A nanobody against a HEPN domain-containing protein from Pyrobaculum

The starting design is a 125-residue nanobody that sits with its CDR2 and CDR3 loops against a largely helical surface of its target, a HEPN domain-containing protein from Pyrobaculum. All structures and binding outcomes here are computed predictions, and none has been measured. Residues are numbered sequentially along each chain, not by an antibody scheme.

Target sequence: MLDGAASELLKKVSEACRDEAFYRAHRDICIAARLALLNVKGGGVKLRPSLLRLESLSDKKAASYVLREIRREVGPVTDGESLKRAAAALVYRRLAERL

Starting nanobody: QVQLVESGGGSVQAGGSLRLSCAASGSISSLNSVGWFRQAPGKEREGVAALIRVLSLTYYADSVKGRFTVSLDNAKNTVYLQMNSLKPEDTALYYCAALSNRASISVKPESMDYWGQGTQVTVSA

The two are predicted to dock like this:
């Protein structure tokens, strides 16, 4: 079980993800953290790969996994708050599994 | 190379407290994960508590949560484990261990780069 405020964890993860070695080792965590911190306006966000504008095959594969997990939680279209909550939960879950 | 030396182990009655120390010979700021593991007779070594420094995060095993606290004193280059409300089940050889890989966040024993020799904790009923 991880200690700490969810908001502070996401900030620290985002900071760690700026390091290329950390990013490559934890692509799914880093992509989920990016989604958790997206500044999304309005009521409907479609959970499609284009939301993240990723180029590399490894990034696209990790993004597909992350989006699939979030869709399972909130469906293929969601609001910004629900997206952030589901993405943050995925960050927690994946961190706990790596520990 | 980093060397880790534990101290503070001993015997205590159930309900008591102990504080373990882990002194590092190299700069502890170069370590990404530093923490405590334990091994009871006939059991596998398990993670107890760790500082995951790249994330400013503390990890605790479910069995010790709320009772144990891991902390760091950078000035003394030392990691501590405060163990409160000790139970006979906490009896084990306790190890300090560390991981220097900047990309790793693991607290699994097989991922650790450096190990101390261990300090015995015995909790009597």
């Amino acid at each position: 079980m991880l200690d700490g405020a969810a908001s502070e964890l996401l900030k620290k993860v985002s900071e760690a993800c700026r390091d290329e070695a950390f990013y490559r080792a934890h692509r799914d965590i880093c992509i989920a953290a990016r989604l958790a911190l997206l500044n999304v306006k309005g009521g409907g966000v479609k959970l499609r790969p284009s939301l993240l504008r990723l180029e590399s095959l490894s990034d696209k594969k990790a993004a597909s996994y992350v989006l699939r997990e979030i869709r399972r939680e909130v469906g293929p279209v969601t609001d910004g708050e629900s997206l952030k909550r589901a993405a943050a939960a995925l960050v927690y879950r994946r961190l706990a599994e790596r520990l | 190379q980093v060397q880790l030396v534990e101290s503070g182990g001993g015997s205590v009655q159930a309900g008591g407290s102990l504080r373990l120390s882990c002194a590092a010979s190299g700069s502890i700021s170069s370590l990404n994960s530093v923490g405590w593991f334990r091994q009871a007779p006939g059991k596998e070594r398990e993670g107890v508590a760790a500082l995951i420094r790249v994330l400013s995060l503390t990890y605790y095993a479910d069995s010790v949560k709320g009772r144990f606290t891991v902390s760091l004193d950078n000035a003394k280059n030392t990691v501590y484990l405060q163990m409160n409300s000790l139970k006979p089940e906490d009896t084990a050889l306790y190890y300090c261990a560390a991981l220097s890989n900047r990309a790793s966040i693991s607290v699994k024993p097989e991922s650790m780069d450096y190990w101390g020799q261990g300090t015995q904790v015995t909790v009597s009923a």

In the binder's CDR2, Ile52 rests on target Leu99, Leu55 on target Val13 and Leu95, Ser56 on target Lys12, and Leu57 on target Leu9. In CDR3, Ala103 lies against target Ala21 and forms a backbone hydrogen bond to target His26. Binder Ile105 meets target Phe22, His26 and Arg98, while binder Val107 and Lys108 touch Leu99, the target's last residue. A script chooses the mutations, and each candidate is built on and compared with the best design so far.

The first candidate combines L55F, S56G and K108F, and its predicted affinity is far lower. It has no reliable pose to inspect. The phenyl rings may fit poorly where leucine met target Val13 and Leu95 and lysine met target Leu99, or glycine may loosen CDR2.

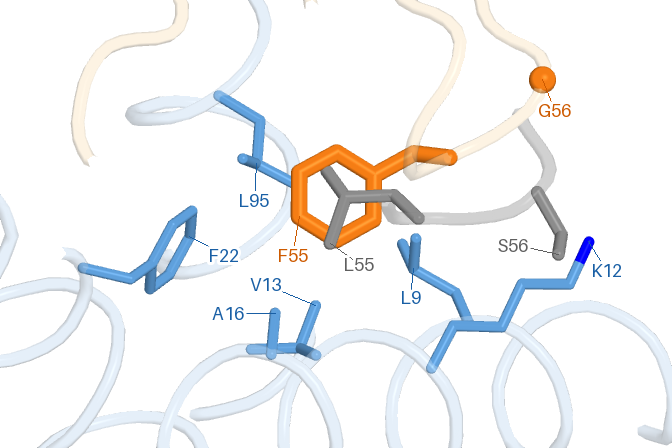
L55F and S56G near target Lys12, Val13 and Leu95, with old side chains in gray, new ones in orange and target residues in blue. Only one of the repeated predictions is pictured each time, with dashes for its possible hydrogen bonds; the text follows the consensus of the predictions, so the two can differ.

Together, V54Y, S106E and K108M are predicted to be strongly deleterious. Binder Val54 only grazes target Lys12, Ala16 and Phe22, and binder Ser106 only grazes target Arg98, but light contact need not mean room for a much larger side chain. The mutant's placement is uncertain, and methionine beside target Leu99 could equally be responsible.

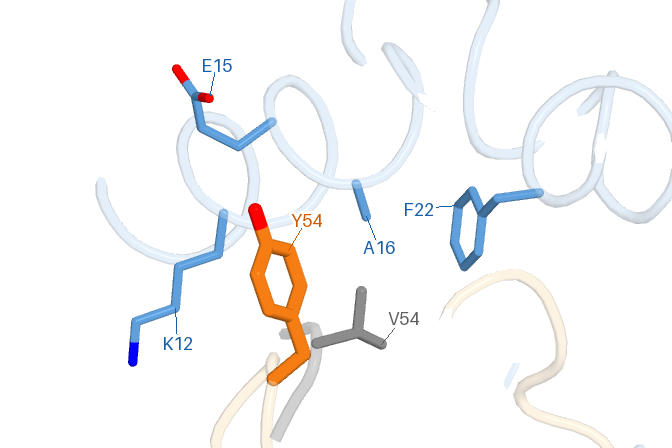
V54Y with target Lys12, Glu15, Ala16 and Phe22.

L55G, Y59P and A103K are expected to reduce affinity sharply. No dependable pose emerges, though each mutation carries a plausible cost. Glycine removes the side chain that covered target Val13 and Leu95, proline constrains the backbone near target Leu99, and lysine puts a long, charged chain where a methyl group met target Ala21.

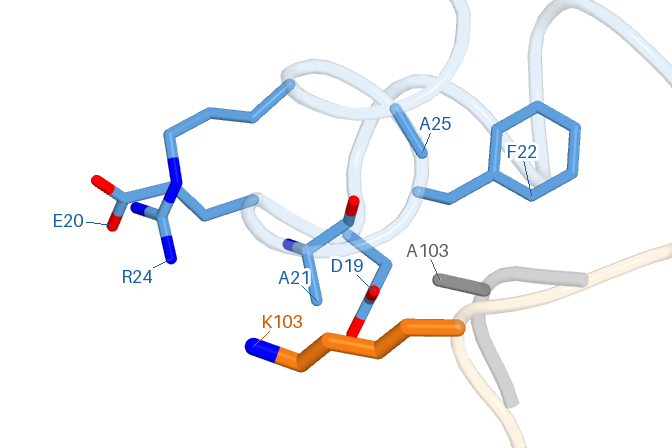
A103K laid onto the earlier design's pose, near target Asp19, Ala21 and Phe22.

With S56P, Y59I and V107I, predicted affinity is lower. The original serine lies against target Lys12, while the tyrosine lightly touches target Leu99 and the valine rests on it. Proline might distort CDR2, but the complex is too uncertain for contacts to explain the result.

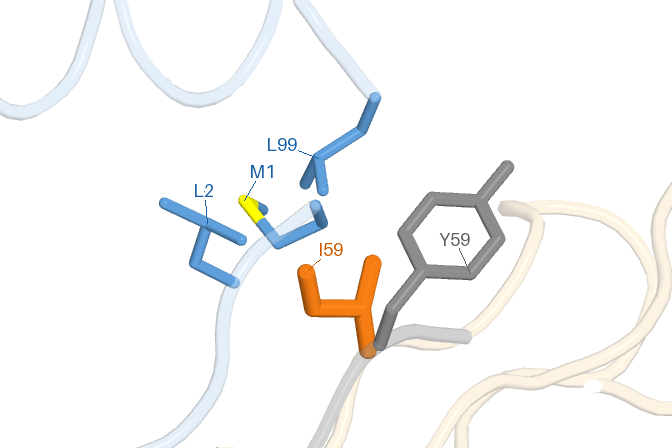
Y59I laid onto the earlier design's pose, with target Met1, Leu2 and Leu99.

The pair V54G and K108F is predicted to be highly deleterious. It removes a small hydrophobic group near target Ala16 and Phe22 and exchanges a flexible, charged chain for a ring beside target Leu99. The two effects cannot be separated, and the binder is not placed with confidence.

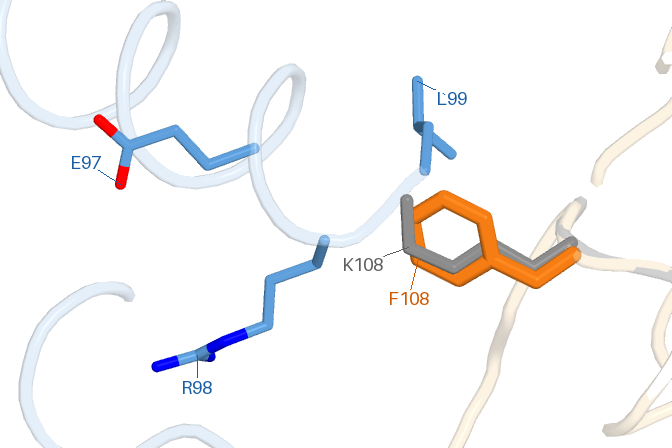
K108F laid onto the earlier design's pose, beside target Glu97, Arg98 and Leu99.

S56H with I105L gives a much lower predicted affinity. The binding geometry is again unresolved. Histidine adds bulk next to target Lys12, and leucine, though the same size as isoleucine, branches farther from the backbone and may fit differently against target Phe22, His26 and Arg98.

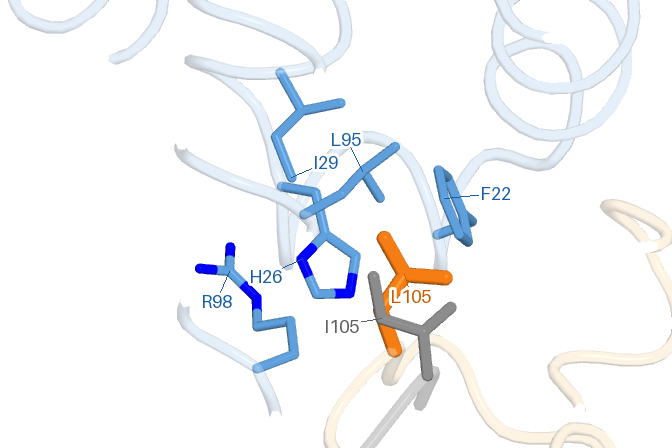
I105L among target Phe22, His26, Leu95 and Arg98.

The pair V54I and V107I is expected to enhance affinity. Where valine made only glancing contact, binder Ile54 settles against target Ala16, Asp19 and Phe22, and binder Ser56 gains a backbone hydrogen bond to target Lys12. Binder Ile107 simply keeps the contact with target Leu99. This suggests that an extra carbon at position 54 fills a gap, although neither mutation is tested alone. Both are carried forward in the new best design so far.

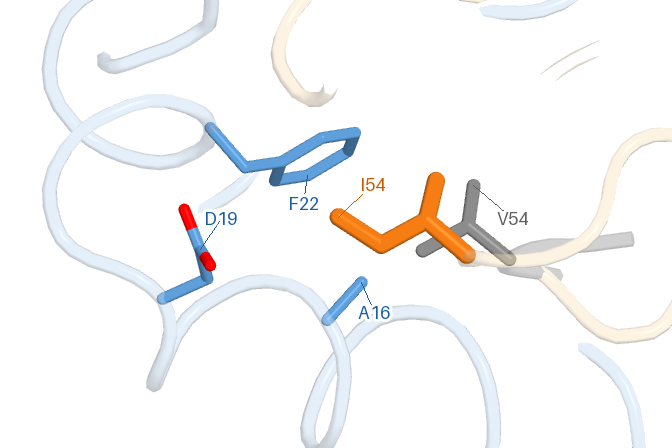
V54I with target Ala16, Asp19 and Phe22.

Adding L57N, I105L and S106A is predicted to be deleterious. The polar Asn57 hardly reaches target Leu9, and Ala106 loses the serine's slight contact with target Arg98 and Leu99. Binder Leu105 keeps target His26 but trades Leu95 and Arg98 for Phe22. Binder Tyr59 now leans on target Leu99, apparently without making up the loss, and the mutations are dropped.

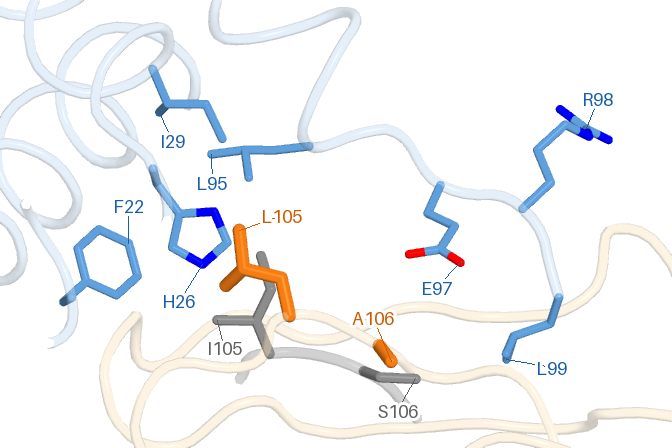
I105L and S106A with target Phe22, His26, Leu95, Arg98 and Leu99.

R102E alone lowers predicted affinity greatly. In the best design so far, binder Arg102 forms a salt bridge with target Asp19, whereas the mutant has no reliable pose. Glutamate would set one negative charge against another, so attraction probably gives way to repulsion.

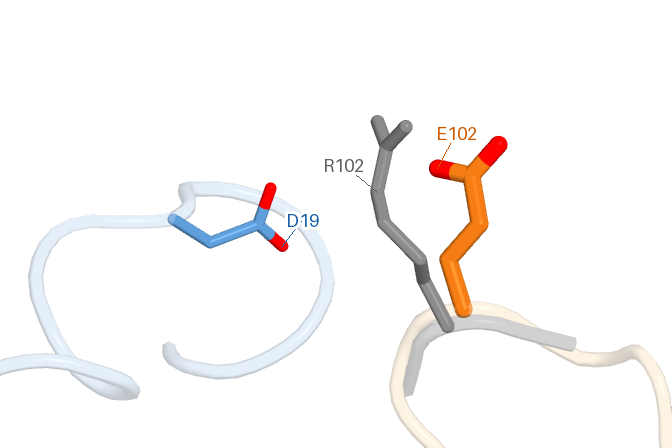
R102E beside target Asp19.

K108L is expected to reduce affinity. The lysine lies against target Leu99, but the shorter leucine only brushes it, and binder Ile107 loses its packing there as well. Lysine's reach or charge may matter here: a more hydrophobic residue does not necessarily make a better contact, even with a leucine.

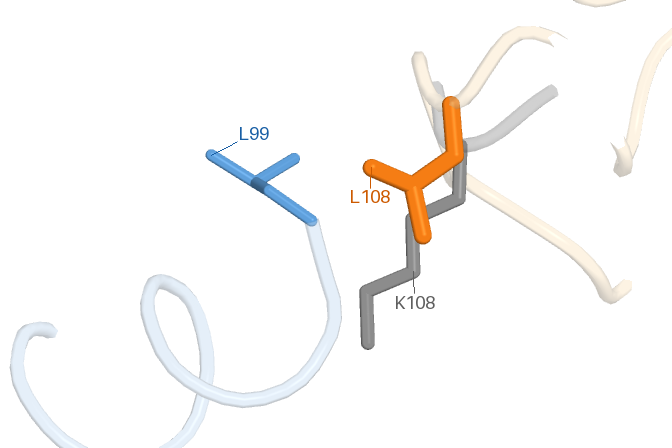
K108L beside target Leu99.

For I52L, L57V and K108F together, predicted affinity is far lower. Valine shortens the side chain that reached target Leu9, and the other mutations reshape a faint contact and a firmer one with target Leu99. The pose is too doubtful to identify a cause. K108F recurs in unfavorable candidates, but always in company.

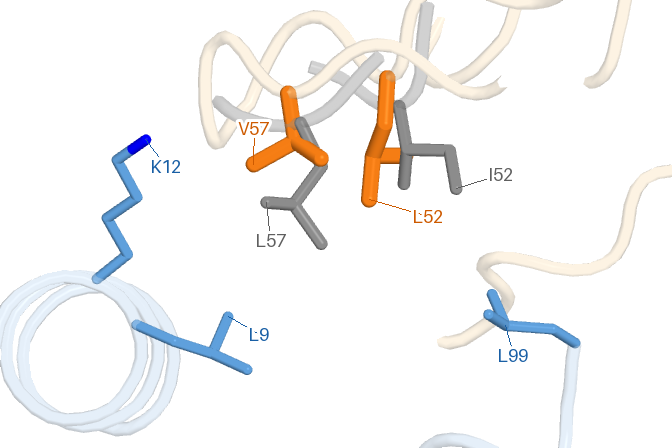
L57V and I52L laid onto the earlier design's pose, with target Leu9, Lys12 and Leu99.

A103D, S106G and I107V are predicted to be strongly deleterious. No trustworthy complex results. Valine at 107 is already tolerated in the starting design, so suspicion falls on the other two. Aspartate brings charge to the close contact with target Ala21, and glycine may make CDR3 too flexible.

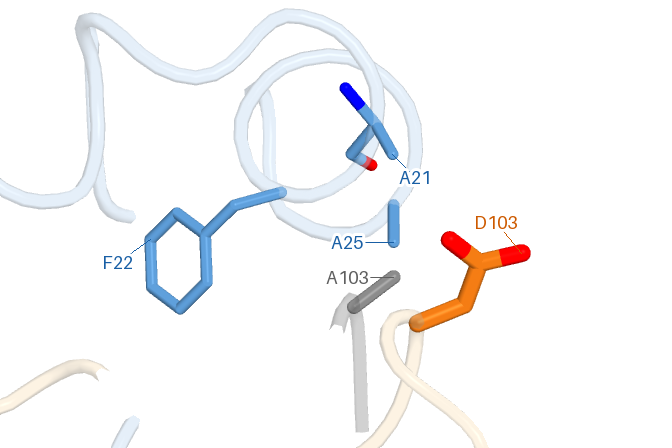
A103D with target Ala21, Phe22 and Ala25.

The single mutation I54T is expected to reduce affinity greatly. Threonine gives up the packing against target Ala16, Asp19 and Phe22 and merely skims target Lys12, and the backbone hydrogen bond from binder Ser56 disappears. A smaller, more polar side chain thus undoes the contacts that arrive with Ile54, supporting the idea that hydrophobic filling here also seats the neighboring backbone.

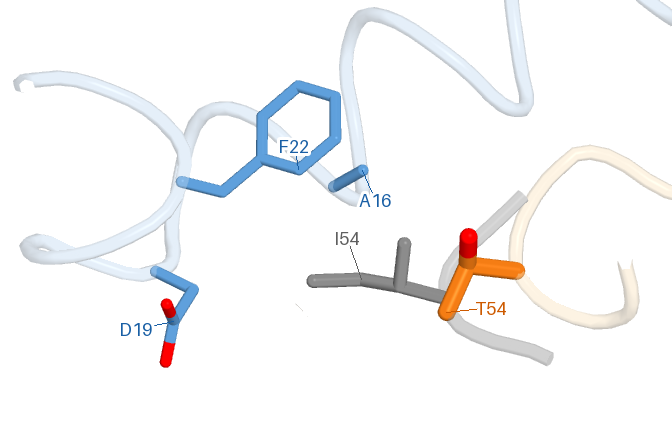
I54T with target Ala16, Asp19 and Phe22.

The single mutation S56K is predicted to be beneficial. Like serine, binder Lys56 rests against target Lys12 and makes a backbone hydrogen bond to it, so the contacts do not explain the gain. Lys56 joins Ile54 and Ile107 in the best design so far.

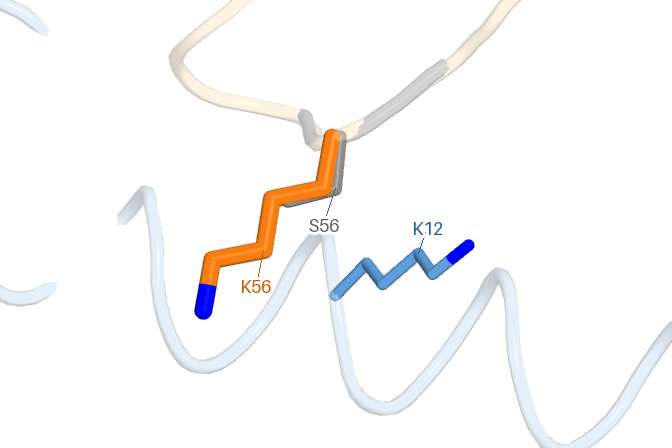
S56K beside target Lys12.

With K56R and S106I, predicted affinity is lower. Binder Arg56 retains both interactions with target Lys12 and adds a salt bridge to target Glu15, while binder Ile106 lies against target Arg98. Binder Lys108, however, loses its packing with target Leu99. The cause is unclear, but added contacts do not guarantee a gain, and a salt bridge may repay little of the cost of desolvating its charges. Neither mutation is kept.

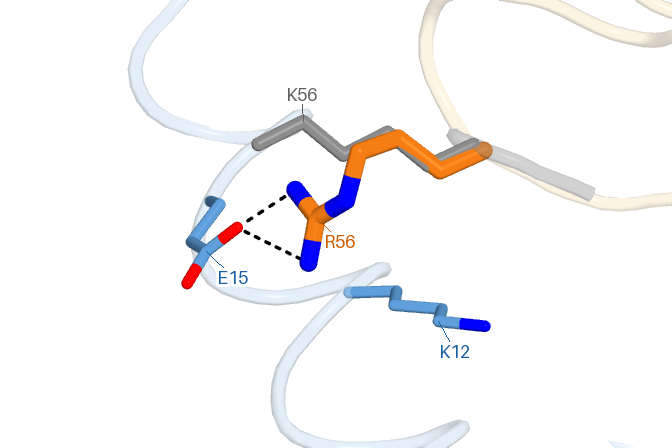
K56R with target Lys12 and Glu15.

With L31N, S106R and I107V, predicted affinity is higher. Binder Arg106 hydrogen-bonds to the backbone of target Leu99, where serine made only slight contact. Binder Arg102 gains packing against target Asp19, as does binder Ala103 against target Phe22. Meanwhile, binder positions 107 and 108 no longer rest on Leu99, and position 31 in CDR1 has no persistent target contact before or after. The new interactions may outweigh those lost, but no single mutation can take the credit. All three are kept.

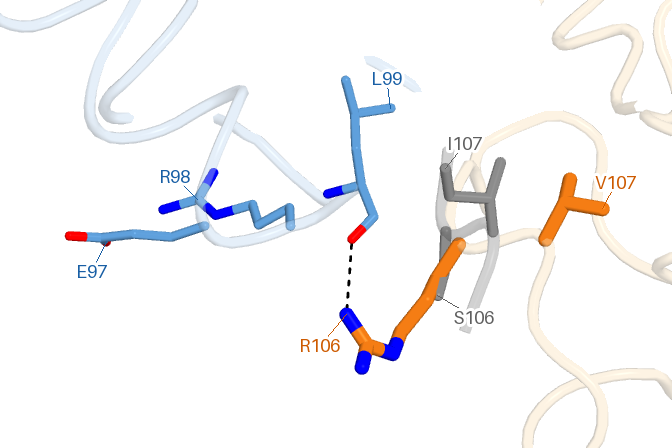
S106R and I107V with target Glu97, Arg98 and Leu99.

This candidate is the best overall, with a confidently modelled interface and far higher predicted affinity than the starting design. It carries L31N, V54I, S56K and S106R, with position 107 back at valine.

Final nanobody: QVQLVESGGGSVQAGGSLRLSCAASGSISSNNSVGWFRQAPGKEREGVAALIRILKLTYYADSVKGRFTVSLDNAKNTVYLQMNSLKPEDTALYYCAALSNRASIRVKPESMDYWGQGTQVTVSA

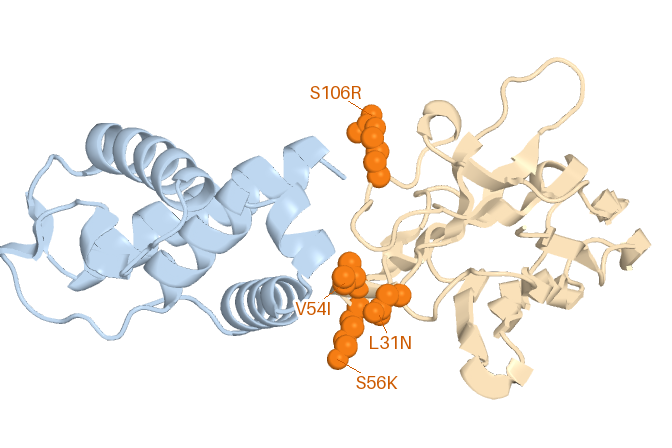
The whole final complex, with the target in pale blue, the binder in pale orange and side chains that differ from the start as orange spheres.

Against this target, the predictions favor a largely aliphatic CDR2 surface paired with positive charge in CDR3. The clearest evidence, from single mutations, supports binder Ile54 against target Ala16, Asp19 and Phe22, binder Arg102 opposite target Asp19, and lysine over serine at binder position 56. Combined mutations give more tentative support to binder Leu55 on target Val13 and Phe22, Leu57 on target Leu9, a small Ala103 with its backbone bonded to target His26, Ile105 against target His26, Arg98 and Leu99, and Arg106 reaching the backbone of target Leu99.

The predictions disfavor a small polar residue at binder position 54, a negative charge at 102, and leucine in place of Lys108, even though that lysine's packing is absent from the best design. Glycine or proline in the contact loops, aromatic rings at 54, 55 or 108, and charge at 103 also look best avoided, although they appear only alongside other mutations.